# Mutations at the interface between a nanobody and FliW

The target was the flagellar assembly factor FliW from *Hydrogenibacillus*: MASVDDPVITFRRGLPGFQTYTRWRLFEEAPPFYVLEAAEAPAVALPVANPYAFYPDYAFALPDDVKDRLGPWEAPEDAVVLAVVTVRSPKEASTINLRAPIVVNVRTRLGEQVVLEDVPYSTRMPLFPKRPEPAEGRG

The starting binder was a nanobody (VHH): QLQLVESGGGLVQAGGSMRLSCAASGFTGDYTMGWHRQAPGKQRELVAKISSRGTYYDDSVKGRFTISRDNTKNTVYLQMNSLKVEDTAVYYCAAFVSSSTLIRQYWGQGTQVTVSS

The predicted pose of the binder on its target:
């Protein structure tokens, strides 16, 4: 799975459960799913996903200190948002951590998991939310 | 005030072509634009994205779709050629905002593209 051409992303504060591994590579599996793989130990891998593919209205503020640590920022496309997925059997029981997104600045190659405060998201949101039915009052 | 307005969807025969347009208004500062699609029973998936660093395409559309942007009109286009029945979906224009106060994706209302055999 490892690709020598993929740039390394540095997580100076580590990732959940793997605080001692700071250098990671991001691999595309099948969009919207990806894997973060530790550079020093490729068997250490963390499944992640693009949260907007599952929760289109997902939104949060990036705390100023995190923005500074990941900077400098030049353009909106520097930001990539990923969320840790816990894969279960059956797949409908899988969850996505929307409370603590992983934010990557792809220009600086720095990333950080950000624990959000005062948001309506949990660490175990259903990965496959029920789709809203067509109905009056949908806003 | 923030608004993304899609146009250009409809019915087309397989092998045909279609061009989608999306005009952005009310957005201040920098933002990234792109197209996503959602087929029945599937998640909304990124089709194409355009940024200052270039373009991105999903593998299923590479060589057939072309994204472009007219910065003077704040409009993004998706030229879709060699359309297949599996391209049938609602296509959503998206604007990604990443600022110190908000990280969010804004969406248009969607436009139906139906490819018939």

The site on FliW ran from Tyr52 to Lys67 and from Ala75 to Val81, mixing aromatic, aliphatic and charged side chains. Residues were numbered sequentially along each chain, not by an antibody scheme. All structures and effects on binding were computed rather than measured, each verdict reflecting how a predicted interface scored. Each trial was compared with the best design so far, called the parent sequence.

## The CDR3 loop

The first trial, p.Ile103Leu, scored below the parent sequence. It shifted a branch point within a hydrophobic side chain of the binder's CDR3. Neither design could be placed reliably on FliW, so no contact explained the difference, and isoleucine was kept.

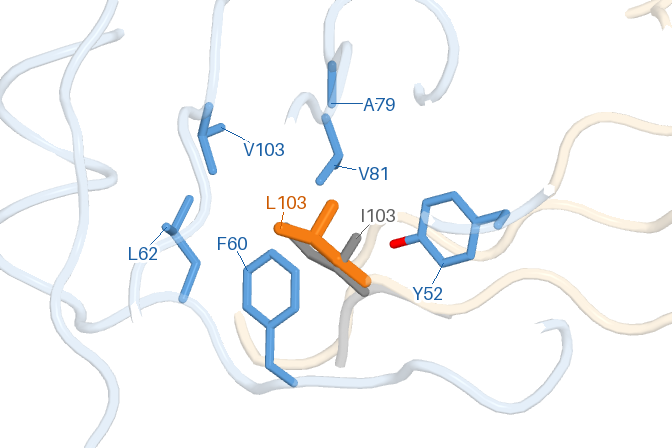
The p.Ile103Leu mutation, with the old side chain in gray, the new in orange, and target residues including Phe60, Leu62 and Val81 in blue. In every panel, a dashed line is a polar contact in that particular model; the description keeps to bonds found in a majority of the models.

With p.Gln105Tyr, the design scored far above the parent sequence. The previously unplaced nanobody now took up a defined position, with its Tyr105 against FliW Tyr52. An aromatic ring offers a broad, rigid surface that glutamine lacks, which probably suited this aromatic partner. The variant became the parent sequence.

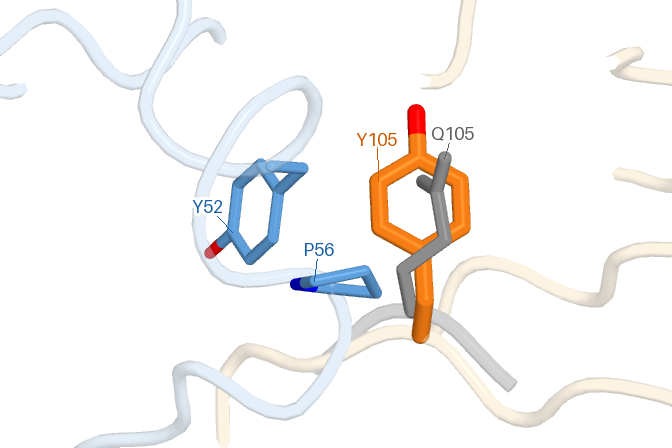
The p.Gln105Tyr mutation beside target Tyr52 and Pro56.

## CDR3 and the neighbouring loops

Combining p.Arg53Lys in CDR2 with p.Arg104Tyr in CDR3 was expected to hurt binding severely. The binder's Arg53 had only grazed FliW Glu74 and Glu77, while its Arg104 had rested on the target's Ala59. The variant had no reliable placement. Lysine preserved a positive charge whereas tyrosine removed one, but the trial could not separate their effects.

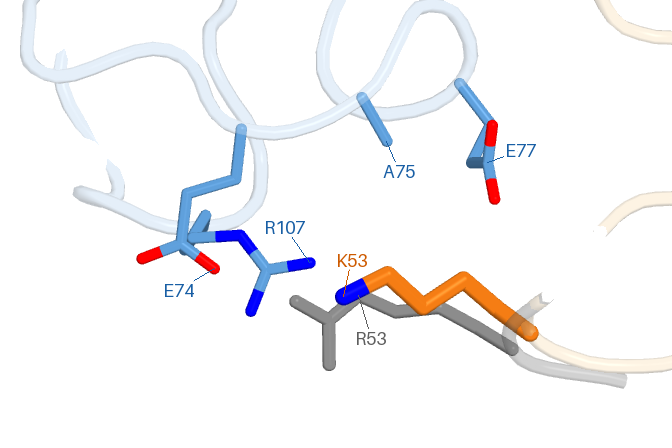
The p.Arg53Lys mutation among target Glu74, Ala75, Glu77 and Arg107.

The single mutation p.Tyr105Met scored far below the parent sequence. Methionine still lay against FliW Tyr52, and the binder's Ser51 gained packing against the target's Glu77. Merely reaching Tyr52 therefore seemed insufficient: a flexible hydrophobic chain was apparently a poor substitute for the flat tyrosine ring.

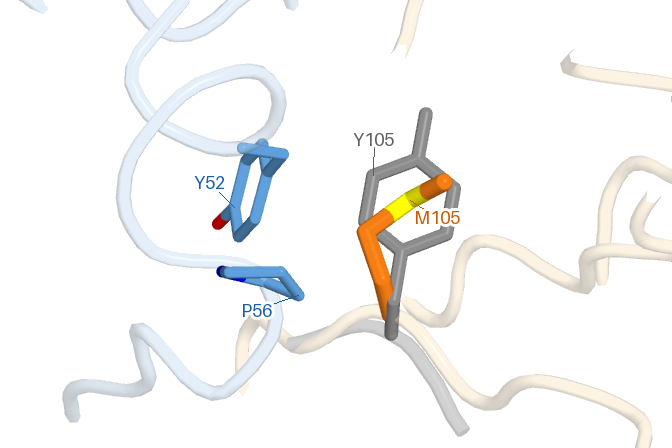
The p.Tyr105Met mutation beside target Tyr52 and Pro56.

A trial joining p.Ser99Asp to p.Tyr105Gln also scored far lower. The binder's Ser99 had made only marginal contact with FliW Lys67, and the second mutation removed the ring facing the target's Tyr52. As in the starting design, which also carried Gln105, the model found no dependable arrangement. The reversion was thus a likely cause, although the aspartate may have contributed.

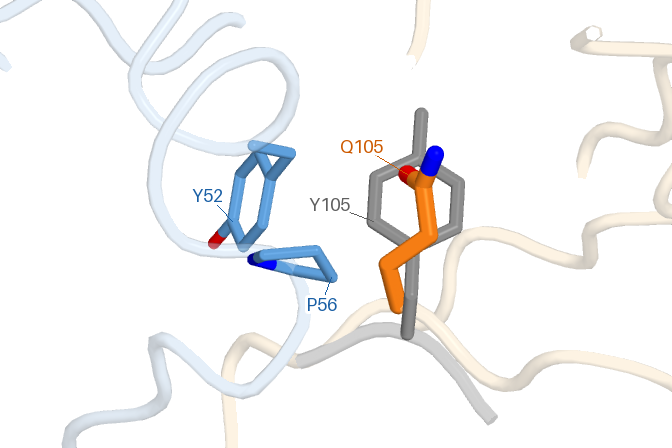
The p.Tyr105Gln mutation with target Tyr52 and Pro56.

Together, p.Arg53Tyr and p.Phe96Tyr were expected to hurt binding greatly. Unlike the lightly engaged Arg53, the binder's Phe96 had sat against FliW Pro76 and Ala79, and the variant lost its defined position. An added hydroxyl might have been hard to accommodate on that nonpolar patch, but an effect of the new ring in CDR2 could not be excluded.

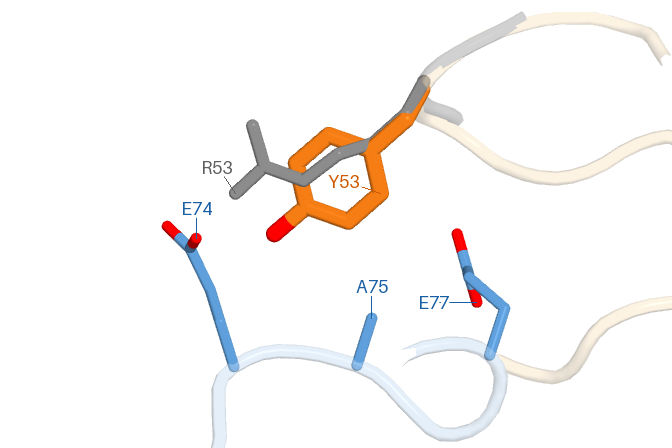
The p.Arg53Tyr mutation, laid onto the earlier design's pose, near target Glu74, Ala75 and Glu77.

The pair p.Ser100Tyr and p.Ile103Ser scored far below the parent sequence. The binder's Ser100 had touched FliW Lys67, while its Ile103 had packed against the target's Phe60 and Leu62 and formed a backbone-to-backbone hydrogen bond with Phe60. No convincing complex remained. Serine can make the same backbone bond but offers little hydrophobic surface, so lost packing was one plausible cause, and crowding by the new tyrosine another.

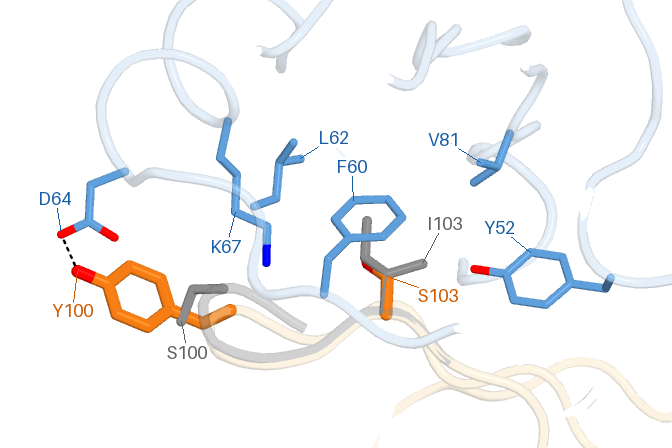
The p.Ile103Ser and p.Ser100Tyr mutations near target Phe60, Leu62, Asp64 and Lys67.

Introducing p.Phe96His with p.Tyr105Asn was expected to hurt substantially. Both mutations put more polar side chains where the binder's rings had met FliW, at Pro76 and Ala79 for the first and Tyr52 for the second. The nanobody's position became uncertain, consistent with a need for nonpolar surface at one or both places.

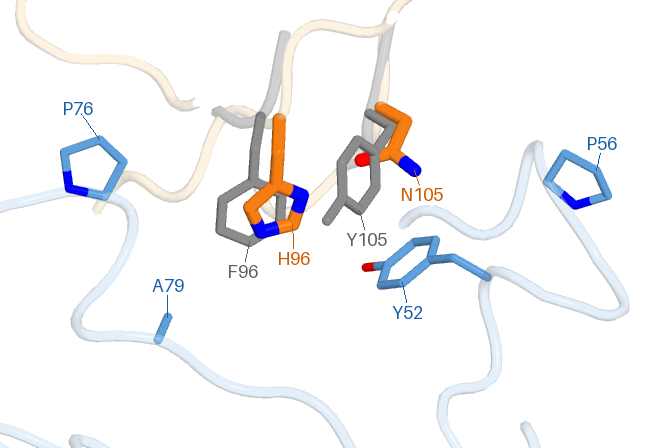
The p.Phe96His and p.Tyr105Asn mutations with target Tyr52, Pro56, Pro76 and Ala79.

The variant carrying p.Asp30Ile in CDR1 and p.Arg104Tyr scored far below the parent sequence. The binder's Asp30 had leaned on FliW Pro76, and its Arg104 on Ala59, but the variant could not be docked with confidence. Both designs containing Tyr104 had now fared badly, which cast suspicion on that mutation without isolating it.

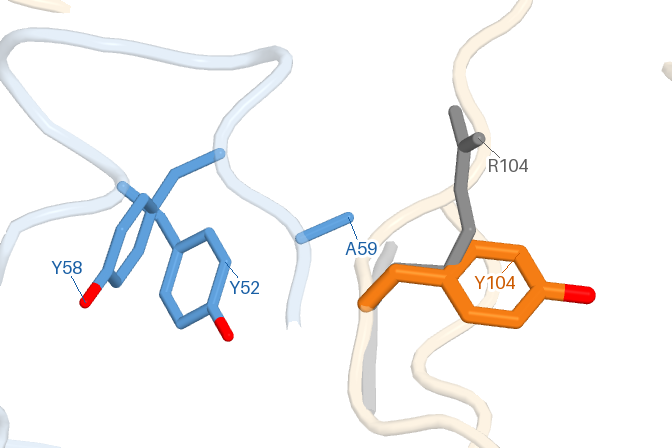
The p.Arg104Tyr mutation near target Tyr52, Tyr58 and Ala59.

On its own, p.Ser98Lys was expected to hurt binding badly. The small CDR3 serine had fitted against FliW Pro76; lysine kept that contact and also reached the target's Trp73. The added contact did not explain the decline, although a long, charged side chain may have been awkward in this largely nonpolar spot. The parent sequence still carried only p.Gln105Tyr.

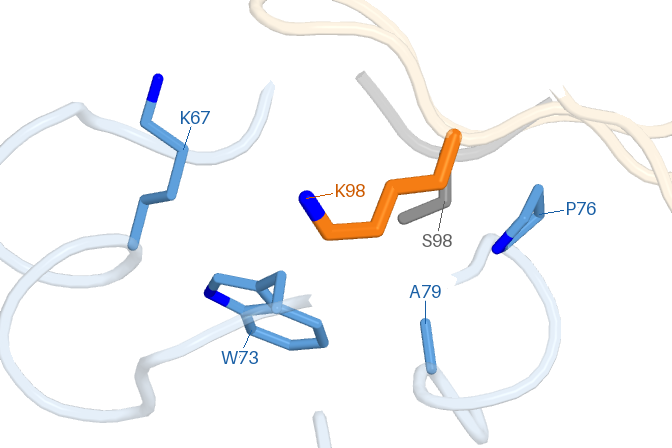
The p.Ser98Lys mutation among target Lys67, Trp73, Pro76 and Ala79.

## The loops facing FliW Pro76, Glu77 and Ala59

The combination of p.Thr32Tyr in CDR1 and p.Ser51Thr in CDR2 scored above the parent sequence. Both original residues had formed hydrogen bonds to FliW Glu77. The binder's Tyr32 exchanged its bond for packing against the target's Pro76 and Glu77, while Thr51 kept its bond and added packing on the glutamate.

Nearby in CDR2, Ser52 gained hydrogen bonds to Glu77 involving both backbone and side chain, and Arg53 gained a backbone bond to it. The larger residues may have settled the loop around the glutamate, whose carboxylate readily accepts bonds from hydroxyl and amide groups. Neither mutation could be credited alone, and both entered the parent sequence.

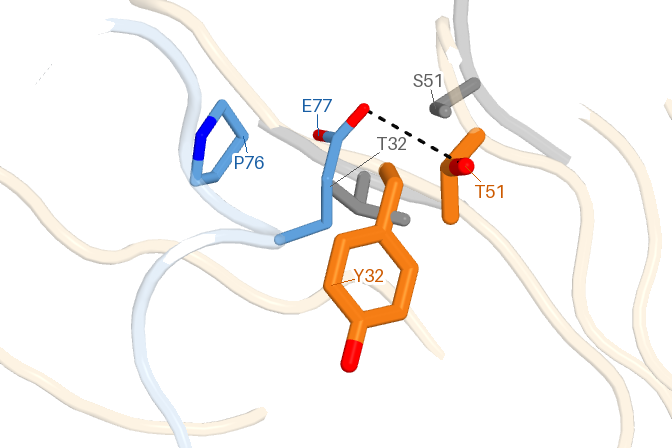
The p.Thr32Tyr and p.Ser51Thr mutations beside target Pro76 and Glu77.

Against this new parent sequence, p.Arg104Val scored far lower. Valine lay on FliW Ala59 as arginine had, and the binder's Arg53 gained packing against the target's Glu77, so the contacts did not account for the loss. Arginine's length or its charge near FliW Asp57 may have mattered, an inference that also fitted both tyrosine variants.

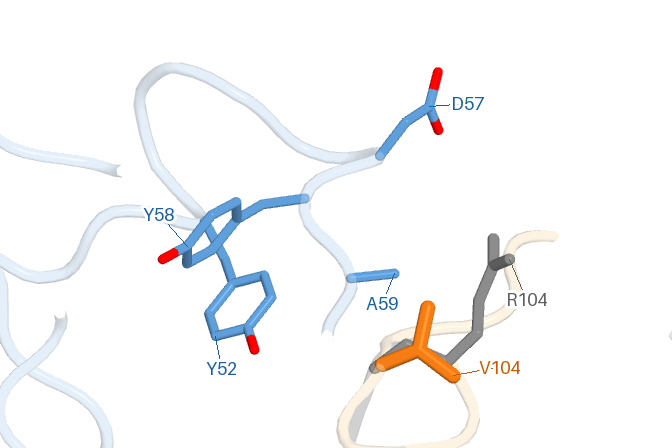
The p.Arg104Val mutation with target Tyr52, Asp57, Tyr58 and Ala59.

Pairing p.Tyr32Val with p.Arg53Ser left predicted binding essentially unchanged, and the parent sequence was retained. The binder's Val32 still met FliW Pro76 and Glu77, suggesting that a ring was not required there. Its Arg53 had made a backbone hydrogen bond to Glu77 and a salt bridge to FliW Asp78, while lying near the target's positively charged Arg107. Serine merely brushed Glu77, and the binder's Thr51 lost its hydrogen bond. Relief of charge repulsion might have offset these losses.

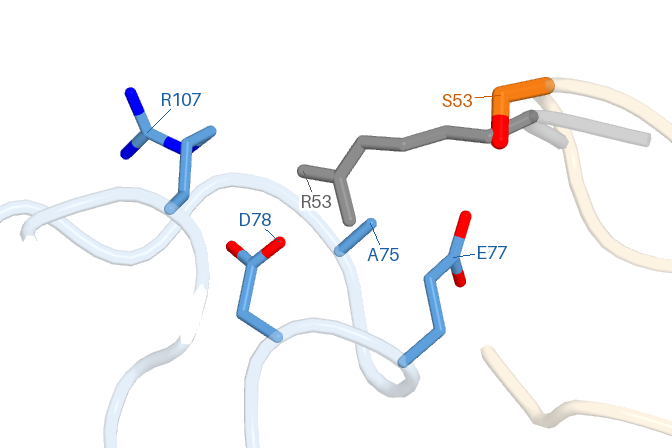
The p.Arg53Ser mutation among target Ala75, Glu77, Asp78 and Arg107.

When p.Arg53Ser was instead combined with p.Thr101Asp, the design scored about level with the parent sequence and was not adopted. Serine again gave up arginine's attractive and repulsive contacts alike. In CDR3, residue 101 only skimmed FliW Ala61, whether threonine or aspartate. The two trials suggested that the salt bridge to the target's Asp78 was dispensable, although p.Arg53Ser was never tested alone.

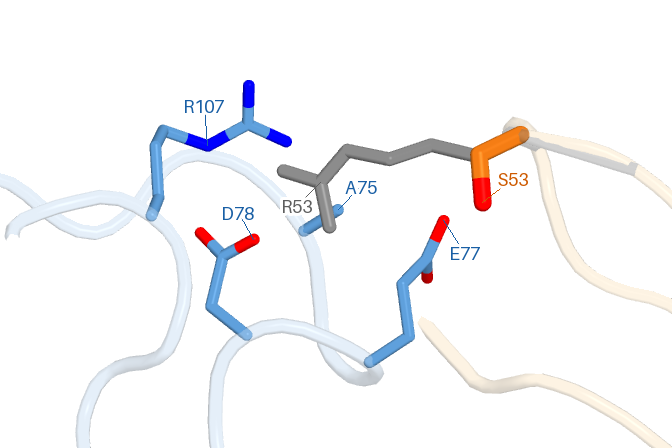
The p.Arg53Ser mutation with target Ala75, Glu77, Asp78 and Arg107.

The mutation p.Ser52Arg was expected neither to help nor to hurt appreciably. Arginine kept the backbone hydrogen bond to FliW Glu77 but lost serine's other bond to it, instead bonding to the backbone of the target's Glu74 and lying against Ala75. The binder's Arg53 also lost its backbone bond to Glu77. Gains and losses apparently cancelled, and serine stayed.

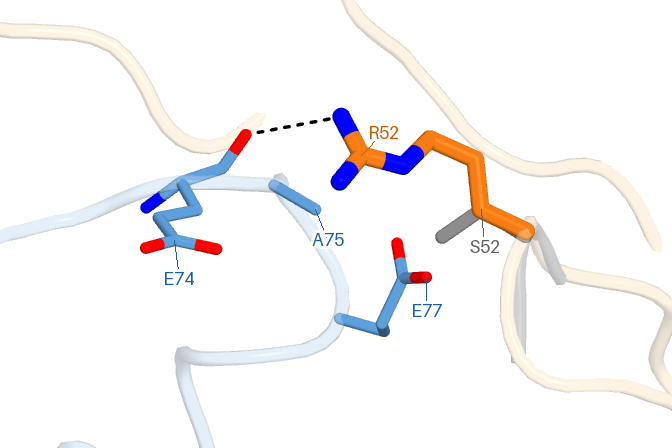
The p.Ser52Arg mutation near target Glu74, Ala75 and Glu77.

A design with p.Tyr56Thr in CDR2 and p.Ser98Ile in CDR3 scored below the parent sequence. The binder's Tyr56 had scarcely reached FliW Met1, and threonine made no consistent contact. Its Ile98 kept serine's contact with the target's Pro76 and added Ala79, while its Arg53 gained packing on Glu77. As with lysine, a larger residue at position 98 touched more of FliW in a poorer design, though here the loss of Tyr56 could also have been responsible.

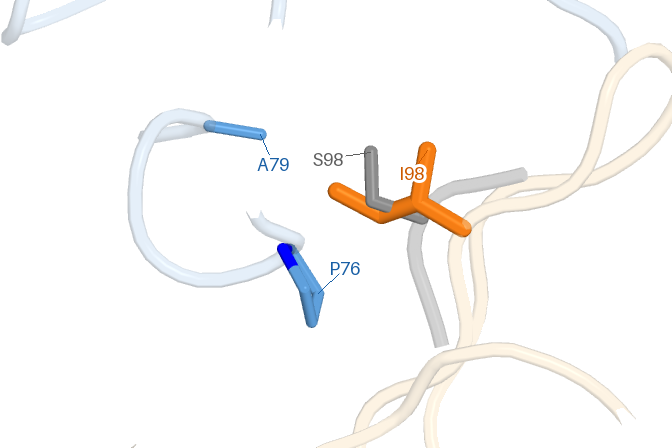
The p.Ser98Ile mutation beside target Pro76 and Ala79.

## The interface as a whole

The best design carried p.Thr32Tyr, p.Ser51Thr and p.Gln105Tyr. It scored far above the starting nanobody and had a confidently predicted interface.

Its sequence was: QLQLVESGGGLVQAGGSMRLSCAASGFTGDYYMGWHRQAPGKQRELVAKITSRGTYYDDSVKGRFTISRDNTKNTVYLQMNSLKVEDTAVYYCAAFVSSSTLIRYYWGQGTQVTVSS

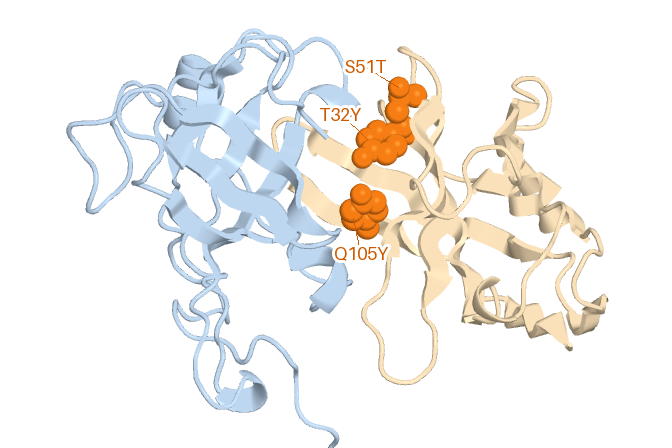
The final complex, with FliW in pale blue, the binder in pale orange, and side chains differing from the start as orange spheres.

The predictions most clearly favored tyrosine at binder position 105, against FliW Tyr52, where methionine and glutamine were much poorer. Elsewhere in CDR3 they favored arginine at 104 over the target's Ala59, isoleucine at 103 against Phe60 and Leu62, and a small residue at 98 beside Pro76. The binder's Phe96, which finally lay against FliW Tyr52 and Ala79, appeared best left nonpolar, although it was changed only in pairs. The framework residues Gln43, Arg44 and Trp107 met the target around Ala53, Phe54 and Pro56 but were not tested.

Around FliW Pro76 and Glu77, the predictions favored a packing side chain at binder position 32, either tyrosine or apparently valine, together with threonine at 51 and hydrogen bonds from CDR2. Binder positions 52, 53 and 101 tolerated some substitution. The changes to avoid were removing the ring at 105, replacing Arg104 and, less certainly, enlarging Ser98 or altering Ile103, since keeping or even adding contacts did not ensure better predicted binding.